# Side-chain swaps in a minibinder against a PD-(D/E)XK nuclease superfamily protein

The target was a PD-(D/E)XK nuclease superfamily protein.

Target sequence: MAKLPEAVFHAFVLGLLANLRNVYEIRSNVEAGYGRADILMIPKTRTYSIGYIIEFKSVKREEDEDKASTAGLVQIKDNEYMAALLNAGVPGERIVKLTVTLKGKRVTVHKE

Starting minibinder: SPENYAIAVMLYEEMGLEAFGVTDPERLRRAEATLRRLRAASDRGDEAAMRRLYAEFRRIVYQ

Structure prediction before any mutation:
């Protein structure tokens, strides 16, 4: 039962997105054990004009995994992903970040 | 798992089915109807219904 929940959900979502690899360049990153895994979707065509950043995290009762060092790593990666999308020609107003949070058996998705 | 179905529903709802290539109006309507049923099954925790409806949903989207 001791699993890496964000990594499991990250893998499931990559499978769900597999059919979109023709129209998106999909990059993924997993930092299991710190509650973070990411998918970056860079559109390849003008028909698909929205770039997506999808973050997966698990929330435990608190604590060690929510400390400032984790927050700093998240911000550095978000900046890197924003730059990649902007460099690919996706304007900021067409960048969508989705955060998938697991707390126990509860799943939420928040759009920023 | 039920969590995976919930993630799938929420992502499809947030991104929109047109982002997944569902542009034919009849397919879009069918997929949206099935997605609403899947969301309802997810909200009530009905794993058997979620599994069945997710399979039906995928058949509509990926035909």
């Amino acid at each position: 039962m001791a699993k890496l929940p964000e990594a499991v959900f990250h893998a499931f979502v990559l499978g769900l997105l597999a059919n979109l690899r023709n129209v998106y360049e999909i990059r993924s990153n997993v930092e299991a054990g710190y509650g973070r895994a990411d998918i970056l979707m860079i559109p390849k065509t003008r028909t698909y004009s929205i770039g997506y950043i999808i973050e997966f995290k698990s929330v435990k009762r608190e604590e060690d995994e929510d400390k400032a060092s984790t927050a700093g790593l998240v911000q550095i990666k978000d900046n890197e992903y924003m730059a990649a999308l902007l460099n690919a020609g996706v304007p900021g107003e067409r960048i969508v970040k989705l955060t998938v949070t697991l707390k126990g058996k509860r799943v939420t998705v928040h759009k920023e | 798992s039920p969590e995976n179905y919930a993630i799938a529903v929420m992502l499809y709802e947030e991104m929109g089915l047109e982002a997944f290539g569902v542009t034919d109006p009849e397919r879009l309507r069918r997929a949206e109807a099935t997605l609403r049923r899947l969301r309802a099954a997810s909200d009530r925790g009905d794993e058997a219904a979620m599994r069945r409806l997710y399979a039906e949903f995928r058949r509509i989207v990926y035909q």

All structures and outcomes here are model predictions, and none has been checked by experiment.

1. Met10→Gln outperformed the starting design in silico. On the binder's first helix, methionine had rested against the target's strand residues Val107, Thr108 and Val109. Glutamine stayed against Val109 and formed hydrogen bonds to the backbone of Val107 and Val109. Its amide probably suited the site because an exposed strand offers polar backbone groups that methionine cannot pair with well. This mutant became the working design.

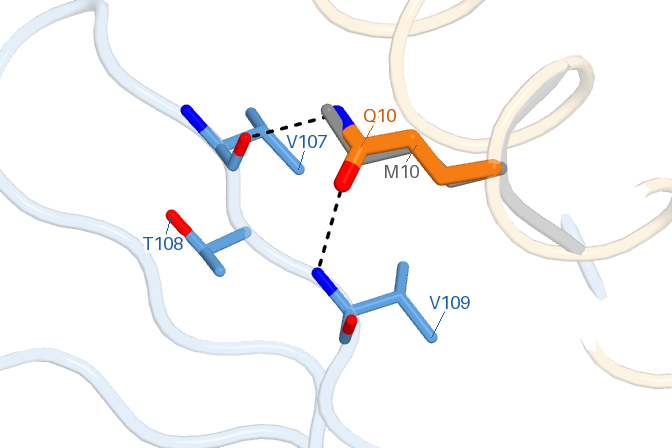
Met10→Gln beside target Val107, Thr108 and Val109, with the old side chain in gray, the new one in orange and target residues in blue. The close-ups each come from a single predicted structure, whose polar contacts are dashed; a bond that most other predictions lack is treated as absent in the text.

2. Asn4→Arg + Glu14→Pro + Phe20→His scored far below the working design, which was kept. The mutant could not be placed reliably, so only the old contacts offered clues. Binder Asn4 had met target Phe9 and Phe12, while Phe20 had covered target Leu16, Leu17 and Leu20. Histidine may have been too polar for those leucines, or proline may have disrupted the first helix.

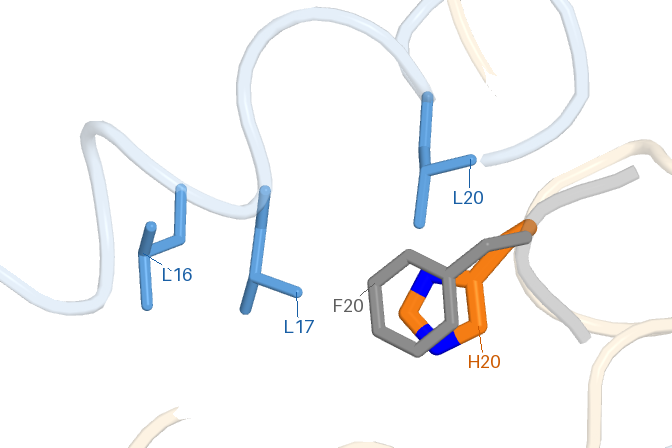
Phe20→His with target Leu16, Leu17 and Leu20.

3. Glu3→Ile + Glu14→Asp + Glu18→Tyr underperformed by a wide margin in silico and was dropped. Binder Glu3 had lain against target Phe9, Lys105 and Val107, whereas Glu14 and Glu18 had only grazed the target. Isoleucine removed a polar group near a lysine, and aspartate generally favors helices less than glutamate does. With no trustworthy model of the complex, the cause remained open.

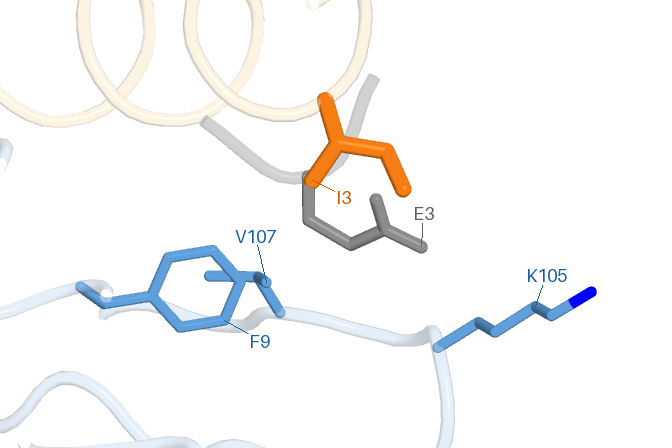
Glu3→Ile with target Phe9, Lys105 and Val107.

4. Ile7→Leu + Ala19→Glu + Tyr62→Trp was expected to be a stronger binder and became the working design. Leu7 kept isoleucine's contacts with target Phe9, Val100 and Val107 and also reached Phe12 and Val13, apparently filling this hydrophobic patch more fully. In the binder's loop, Glu19 hydrogen-bonded to target Tyr24 and leaned on Tyr52, both of which alanine had only brushed. Trp62 met target Asn19 as tyrosine had, and binder Leu11 gained a contact with target Leu16. No single swap could be given the credit.

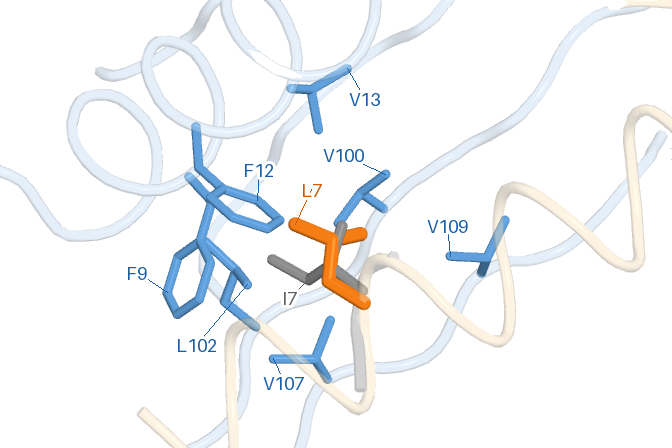
Ile7→Leu among target Phe9, Phe12, Val13, Val100, Leu102, Val107 and Val109.

5. Asn4→Gln + Glu14→Ser + Glu19→Ser scored about level with the working design and was not adopted. Gln4 added target Phe9 to the existing Phe12 contact. Ser14 touched target Leu98 instead of Val109 and kept the backbone hydrogen bond that Glu14 had made to target Lys111. Ser19 bonded to target Tyr52 instead of Tyr24, and the backbone of binder Met15 also bonded to Tyr52. These exchanges may have roughly balanced out.

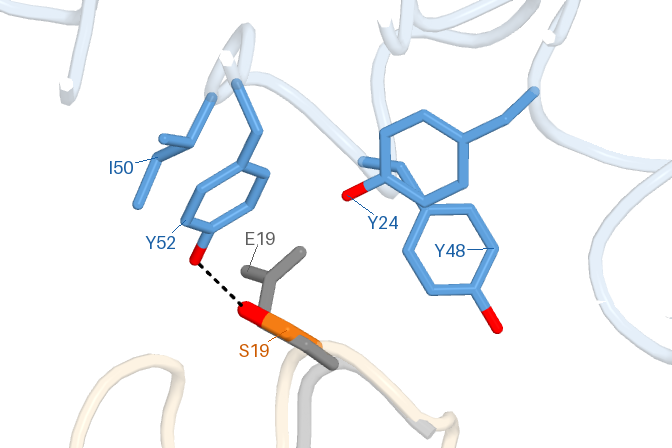
Glu19→Ser with target Tyr24, Tyr48, Ile50 and Tyr52.

6. Ala8→Gln + Tyr12→Trp + Met15→Phe was expected to be a much weaker binder and was set aside. No dependable binding arrangement emerged. Binder Ala8 had sat against target Phe12, Tyr12 against target Leu16, and Met15 among target Leu17, Met41, Tyr52 and Leu98. All three replacements were larger, so crowding was a plausible cause, particularly where a rigid ring replaced the flexible methionine.

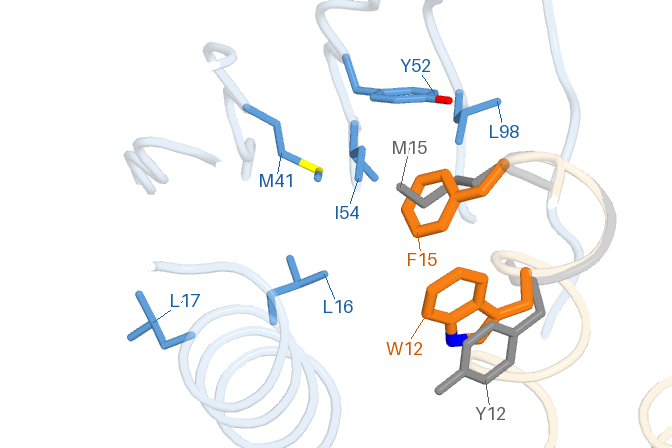
Met15→Phe and Tyr12→Trp with target Leu16, Leu17, Met41, Tyr52, Ile54 and Leu98.

7. With Glu19→Thr + Phe20→Met + Trp62→Tyr, the mutant scored below the working design and was discarded. Thr19 touched target Tyr24 and Tyr52 without glutamate's hydrogen bond. Met20 kept target Leu17 and Leu20 but lost Leu16, as did binder Leu11, although Tyr62 gained a hydrogen bond to that leucine's backbone. Thinner coverage of the target's leucines may have contributed, but the swaps were not separated.

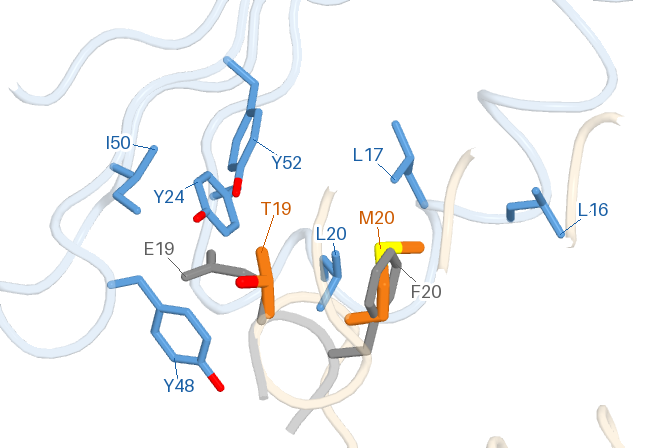
Glu19→Thr and Phe20→Met with target Leu16, Leu17, Leu20, Tyr24, Tyr48, Ile50 and Tyr52.

8. Asn4→Glu + Leu7→Val + Gln10→Asp underperformed in silico, leaving the working design in place. Glu4 picked up target Phe9, but the smaller Val7 lost target Phe12, Val13 and Val100. Asp10 still touched target Val109 yet made neither of glutamine's hydrogen bonds to the strand. It is shorter and, being normally ionized, cannot donate to a backbone carbonyl. Either shortened side chain could have accounted for the decline.

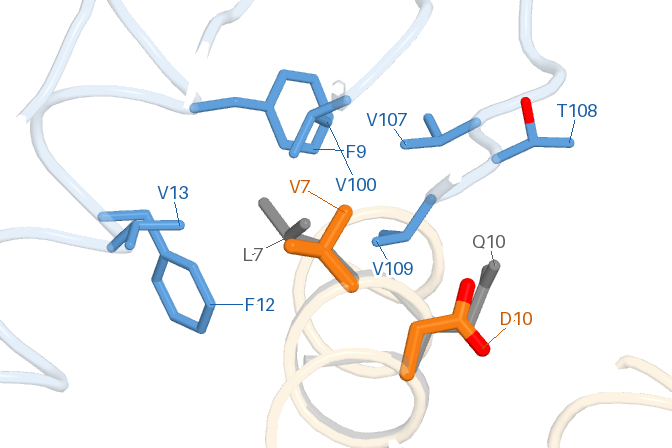
Leu7→Val and Gln10→Asp with target Phe9, Phe12, Val13, Val100, Val107, Thr108 and Val109.

9. Gly21→Trp scored far below the working design and was not kept. This glycine in the binder's loop had only skimmed target Tyr48, and tryptophan found no consistent partner. Binder Leu11 also slipped off target Leu16, but such small contact changes hardly explained so large a drop. The loop may have needed a backbone shape that glycine adopts more easily than a bulky residue.

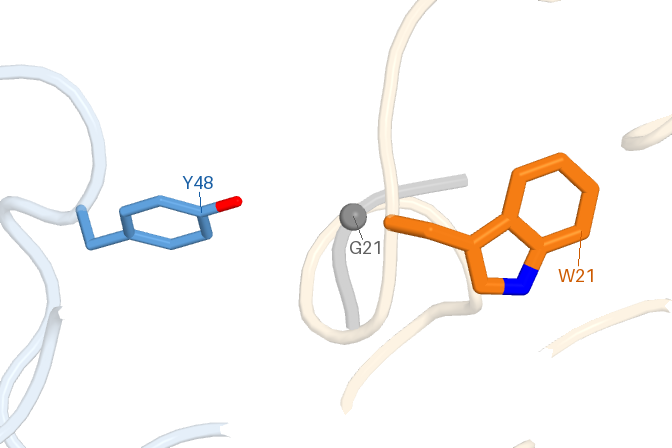
Gly21→Trp near target Tyr48.

10. Glu14→Tyr was expected to bind more weakly, so the working design stood. Tyrosine lay against target Val109 and Lys111, but the hydrogen bond from the binder's backbone to Lys111 disappeared, along with the contact between binder Leu11 and target Leu16. The ring may have nudged the helix out of position, and it also removed a negative charge near the lysine.

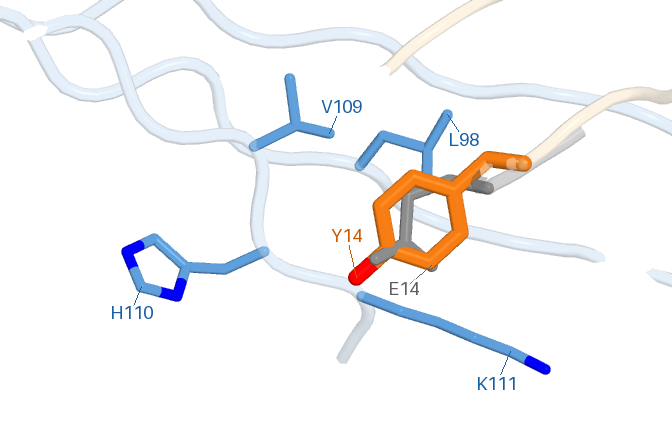
Glu14→Tyr with target Leu98, Val109, His110 and Lys111.

11. Asn4→Ile + Gln10→Tyr + Glu19→Trp fell far below the working design in silico and went no further. Its position on the target was too uncertain for new contacts to be read. Binder Asn4 had touched target Phe12, Gln10 had bonded to the target's strand, and Glu19 to target Tyr24. Losing the amide at position 10, or fitting large rings into either hydrogen-bonding site, could have been responsible.

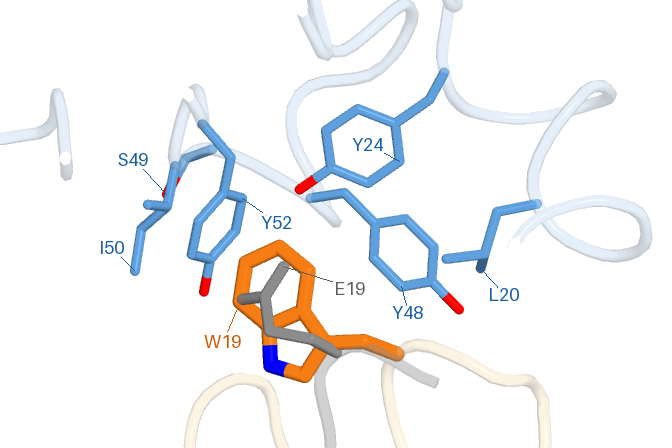
Glu19→Trp with target Leu20, Tyr24, Tyr48, Ser49, Ile50 and Tyr52.

12. Gln10→Met + Tyr12→Ile + Glu19→Ala was predicted to be a weaker binder and was left behind. Met10 lay along target Val107, Thr108 and Val109 without hydrogen bonds. Ile12 lost tyrosine's contact with target Leu16, and Ala19 kept target Tyr52 but gave up the bond to Tyr24. Among smaller shifts, binder Tyr54 reached target Leu16 and Leu7 left target Phe12. The result agreed with the first mutant, which had isolated glutamine's advantage over methionine.

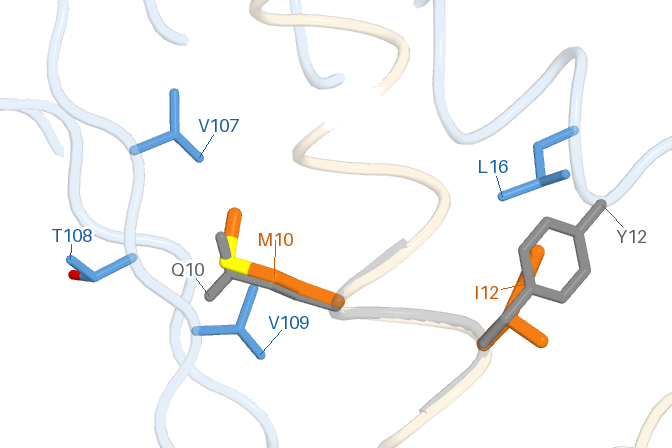
Gln10→Met and Tyr12→Ile with target Leu16, Val107, Thr108 and Val109.

13. Glu3→Leu + Tyr12→Ala + Glu14→Asp underperformed heavily in silico, and the working design was retained. Leu3 kept target Phe9 and Lys105 and added Arg106, while Asp14 preserved the backbone bond to target Lys111 but left Val109. Ala12 and Leu11 of the binder no longer reached target Leu16, and Phe20 lost target Leu20. Poorer hydrophobic coverage may have mattered, as may the removal of a carboxylate beside the target's basic residues.

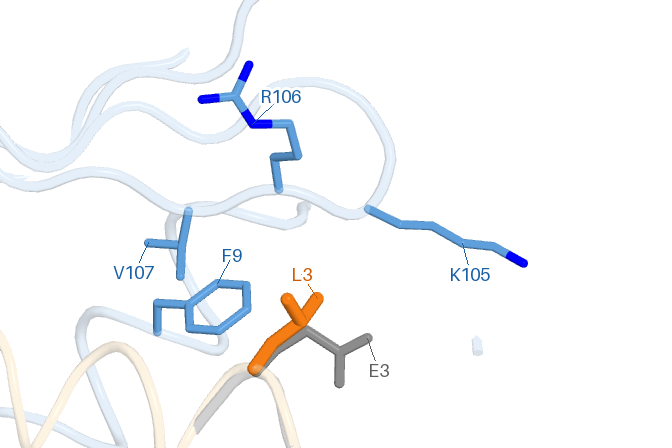
Glu3→Leu with target Phe9, Lys105, Arg106 and Val107.

14. Glu3→Asp + Gln10→Lys + Glu19→Asp was expected to bind far more weakly and was rejected. The prediction did not settle on a credible complex. The aspartates kept their charge but had less reach toward target Phe9 and Lys105 at position 3 and target Tyr24 at position 19. Lysine cannot both donate and accept hydrogen bonds as Gln10 could along the strand. Any of these differences might have contributed.

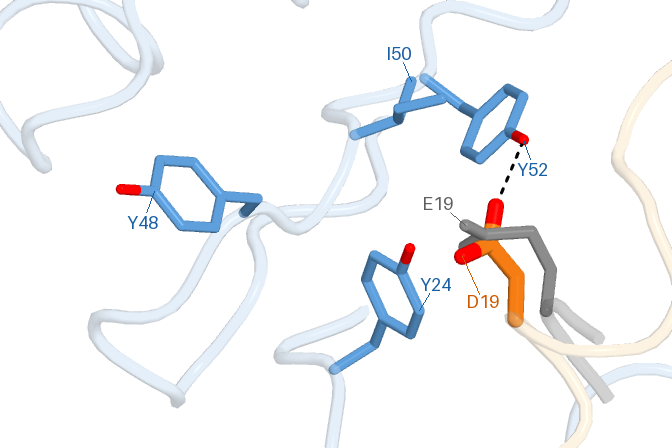
Glu19→Asp with target Tyr24, Tyr48, Ile50 and Tyr52.

15. Glu3→Gln + Glu14→Ser + Trp62→Tyr scored above the working design and replaced it. Gln3 kept target Phe9 and Lys105, added Val107 and hydrogen-bonded to the backbone of Lys105. Ser14 exchanged target Val109 for Leu98 while holding the bond to Lys111, and Tyr62 stayed on target Asn19. The gain came despite binder Tyr12 and Phe20 drawing away from target Leu16. Ser14 and Tyr62 had each appeared in a mutant that did not improve, making the new amide an attractive explanation, though it was never tested alone.

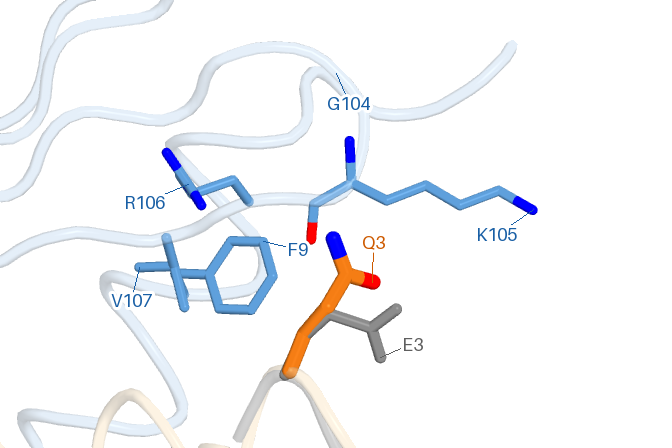
Glu3→Gln with target Phe9, Gly104, Lys105, Arg106 and Val107.

16. Asn4→Gln + Tyr12→Met + Glu19→Ser underperformed the new working design in silico and was not carried forward. Gln4 added target Phe9, Met12 made firmer contact with target Leu16, and Ser19 bonded to target Tyr52 and, through its backbone, to Tyr24. However, binder Leu7 lost target Phe12, Gln10 lost Thr108 and Leu11 lost Leu16. Gln4 and Ser19 had been tolerated in the fifth mutant, which cast suspicion on Met12, but the mixed contact changes gave no clear explanation.

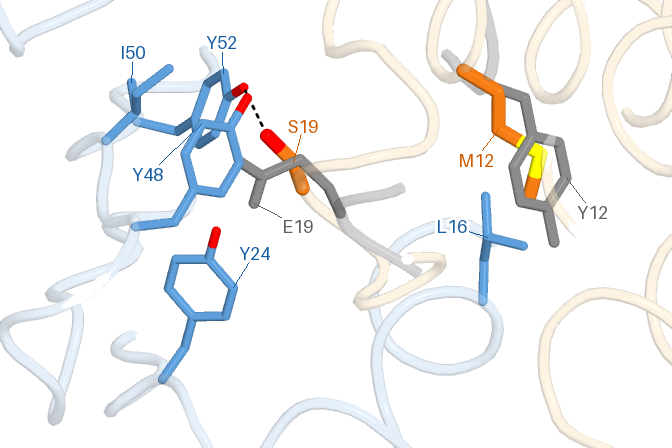
Glu19→Ser and Tyr12→Met with target Leu16, Tyr24, Tyr48, Ile50 and Tyr52.

17. Glu19→Ile performed about the same in silico, so glutamate stayed. Isoleucine gave up the hydrogen bond to target Tyr24 but nestled against target Leu20, Tyr48 and Tyr52, with a backbone bond to Tyr48. Binder Tyr12 regained target Leu16 as Leu11 moved from it to Val109. The tyrosine-rich site seemed to accept hydrophobic contact in exchange for glutamate's polar one.

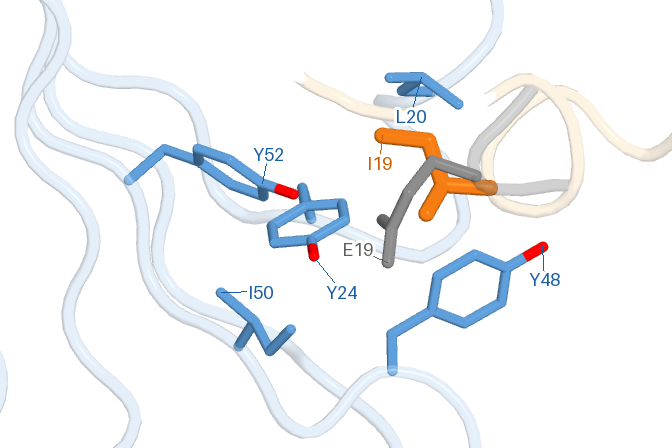
Glu19→Ile with target Leu20, Tyr24, Tyr48, Ile50 and Tyr52.

The best design overall was the fifteenth mutant, which scored far above the start and had a confidently predicted interface. It carried Glu3→Gln + Ile7→Leu + Met10→Gln + Glu14→Ser + Ala19→Glu, with position 62 back at its original tyrosine.

Final minibinder: SPQNYALAVQLYESMGLEEFGVTDPERLRRAEATLRRLRAASDRGDEAAMRRLYAEFRRIVYQ

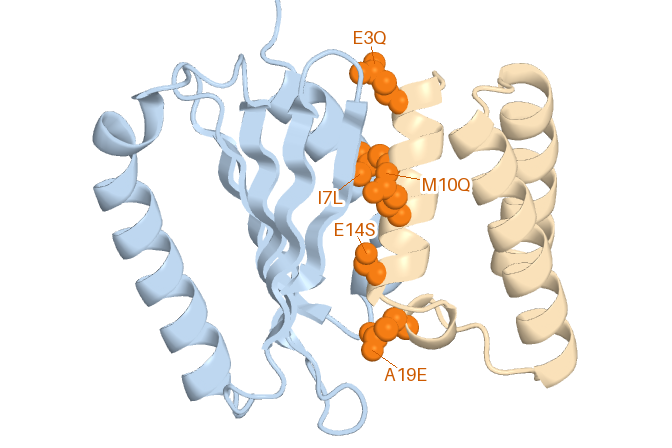
The whole final complex, with the target in pale blue, the binder in pale orange and side chains that differ from the start as orange spheres.

Against this target, the predictions favored a helix that combined hydrophobic contact with hydrogen bonds to the target's backbone. The clearest preference was for glutamine at binder position 10, pairing with target Val107 and Val109. Gln3 played a similar part at target Lys105, and Leu7 filled the patch around target Phe9, Phe12, Val13, Val100 and Val107, though both arrived alongside other swaps. Binder Ala8, Leu11, Met15 and Phe20 covered more of the hydrophobic surface, while Tyr62 rested on target Asn19. Position 14 accommodated serine or glutamate near target Lys111, and position 19 took glutamate or isoleucine about equally well among the target's tyrosines.

The predictions most directly disfavored tyrosine at binder position 14 and tryptophan in place of Gly21. Evidence from combined swaps also argued against shortening Leu7, replacing Gln10, Tyr12 or Phe20, enlarging Ala8 and Met15, putting a purely hydrophobic side chain at position 3, or using aspartate at positions 3, 14 and 19.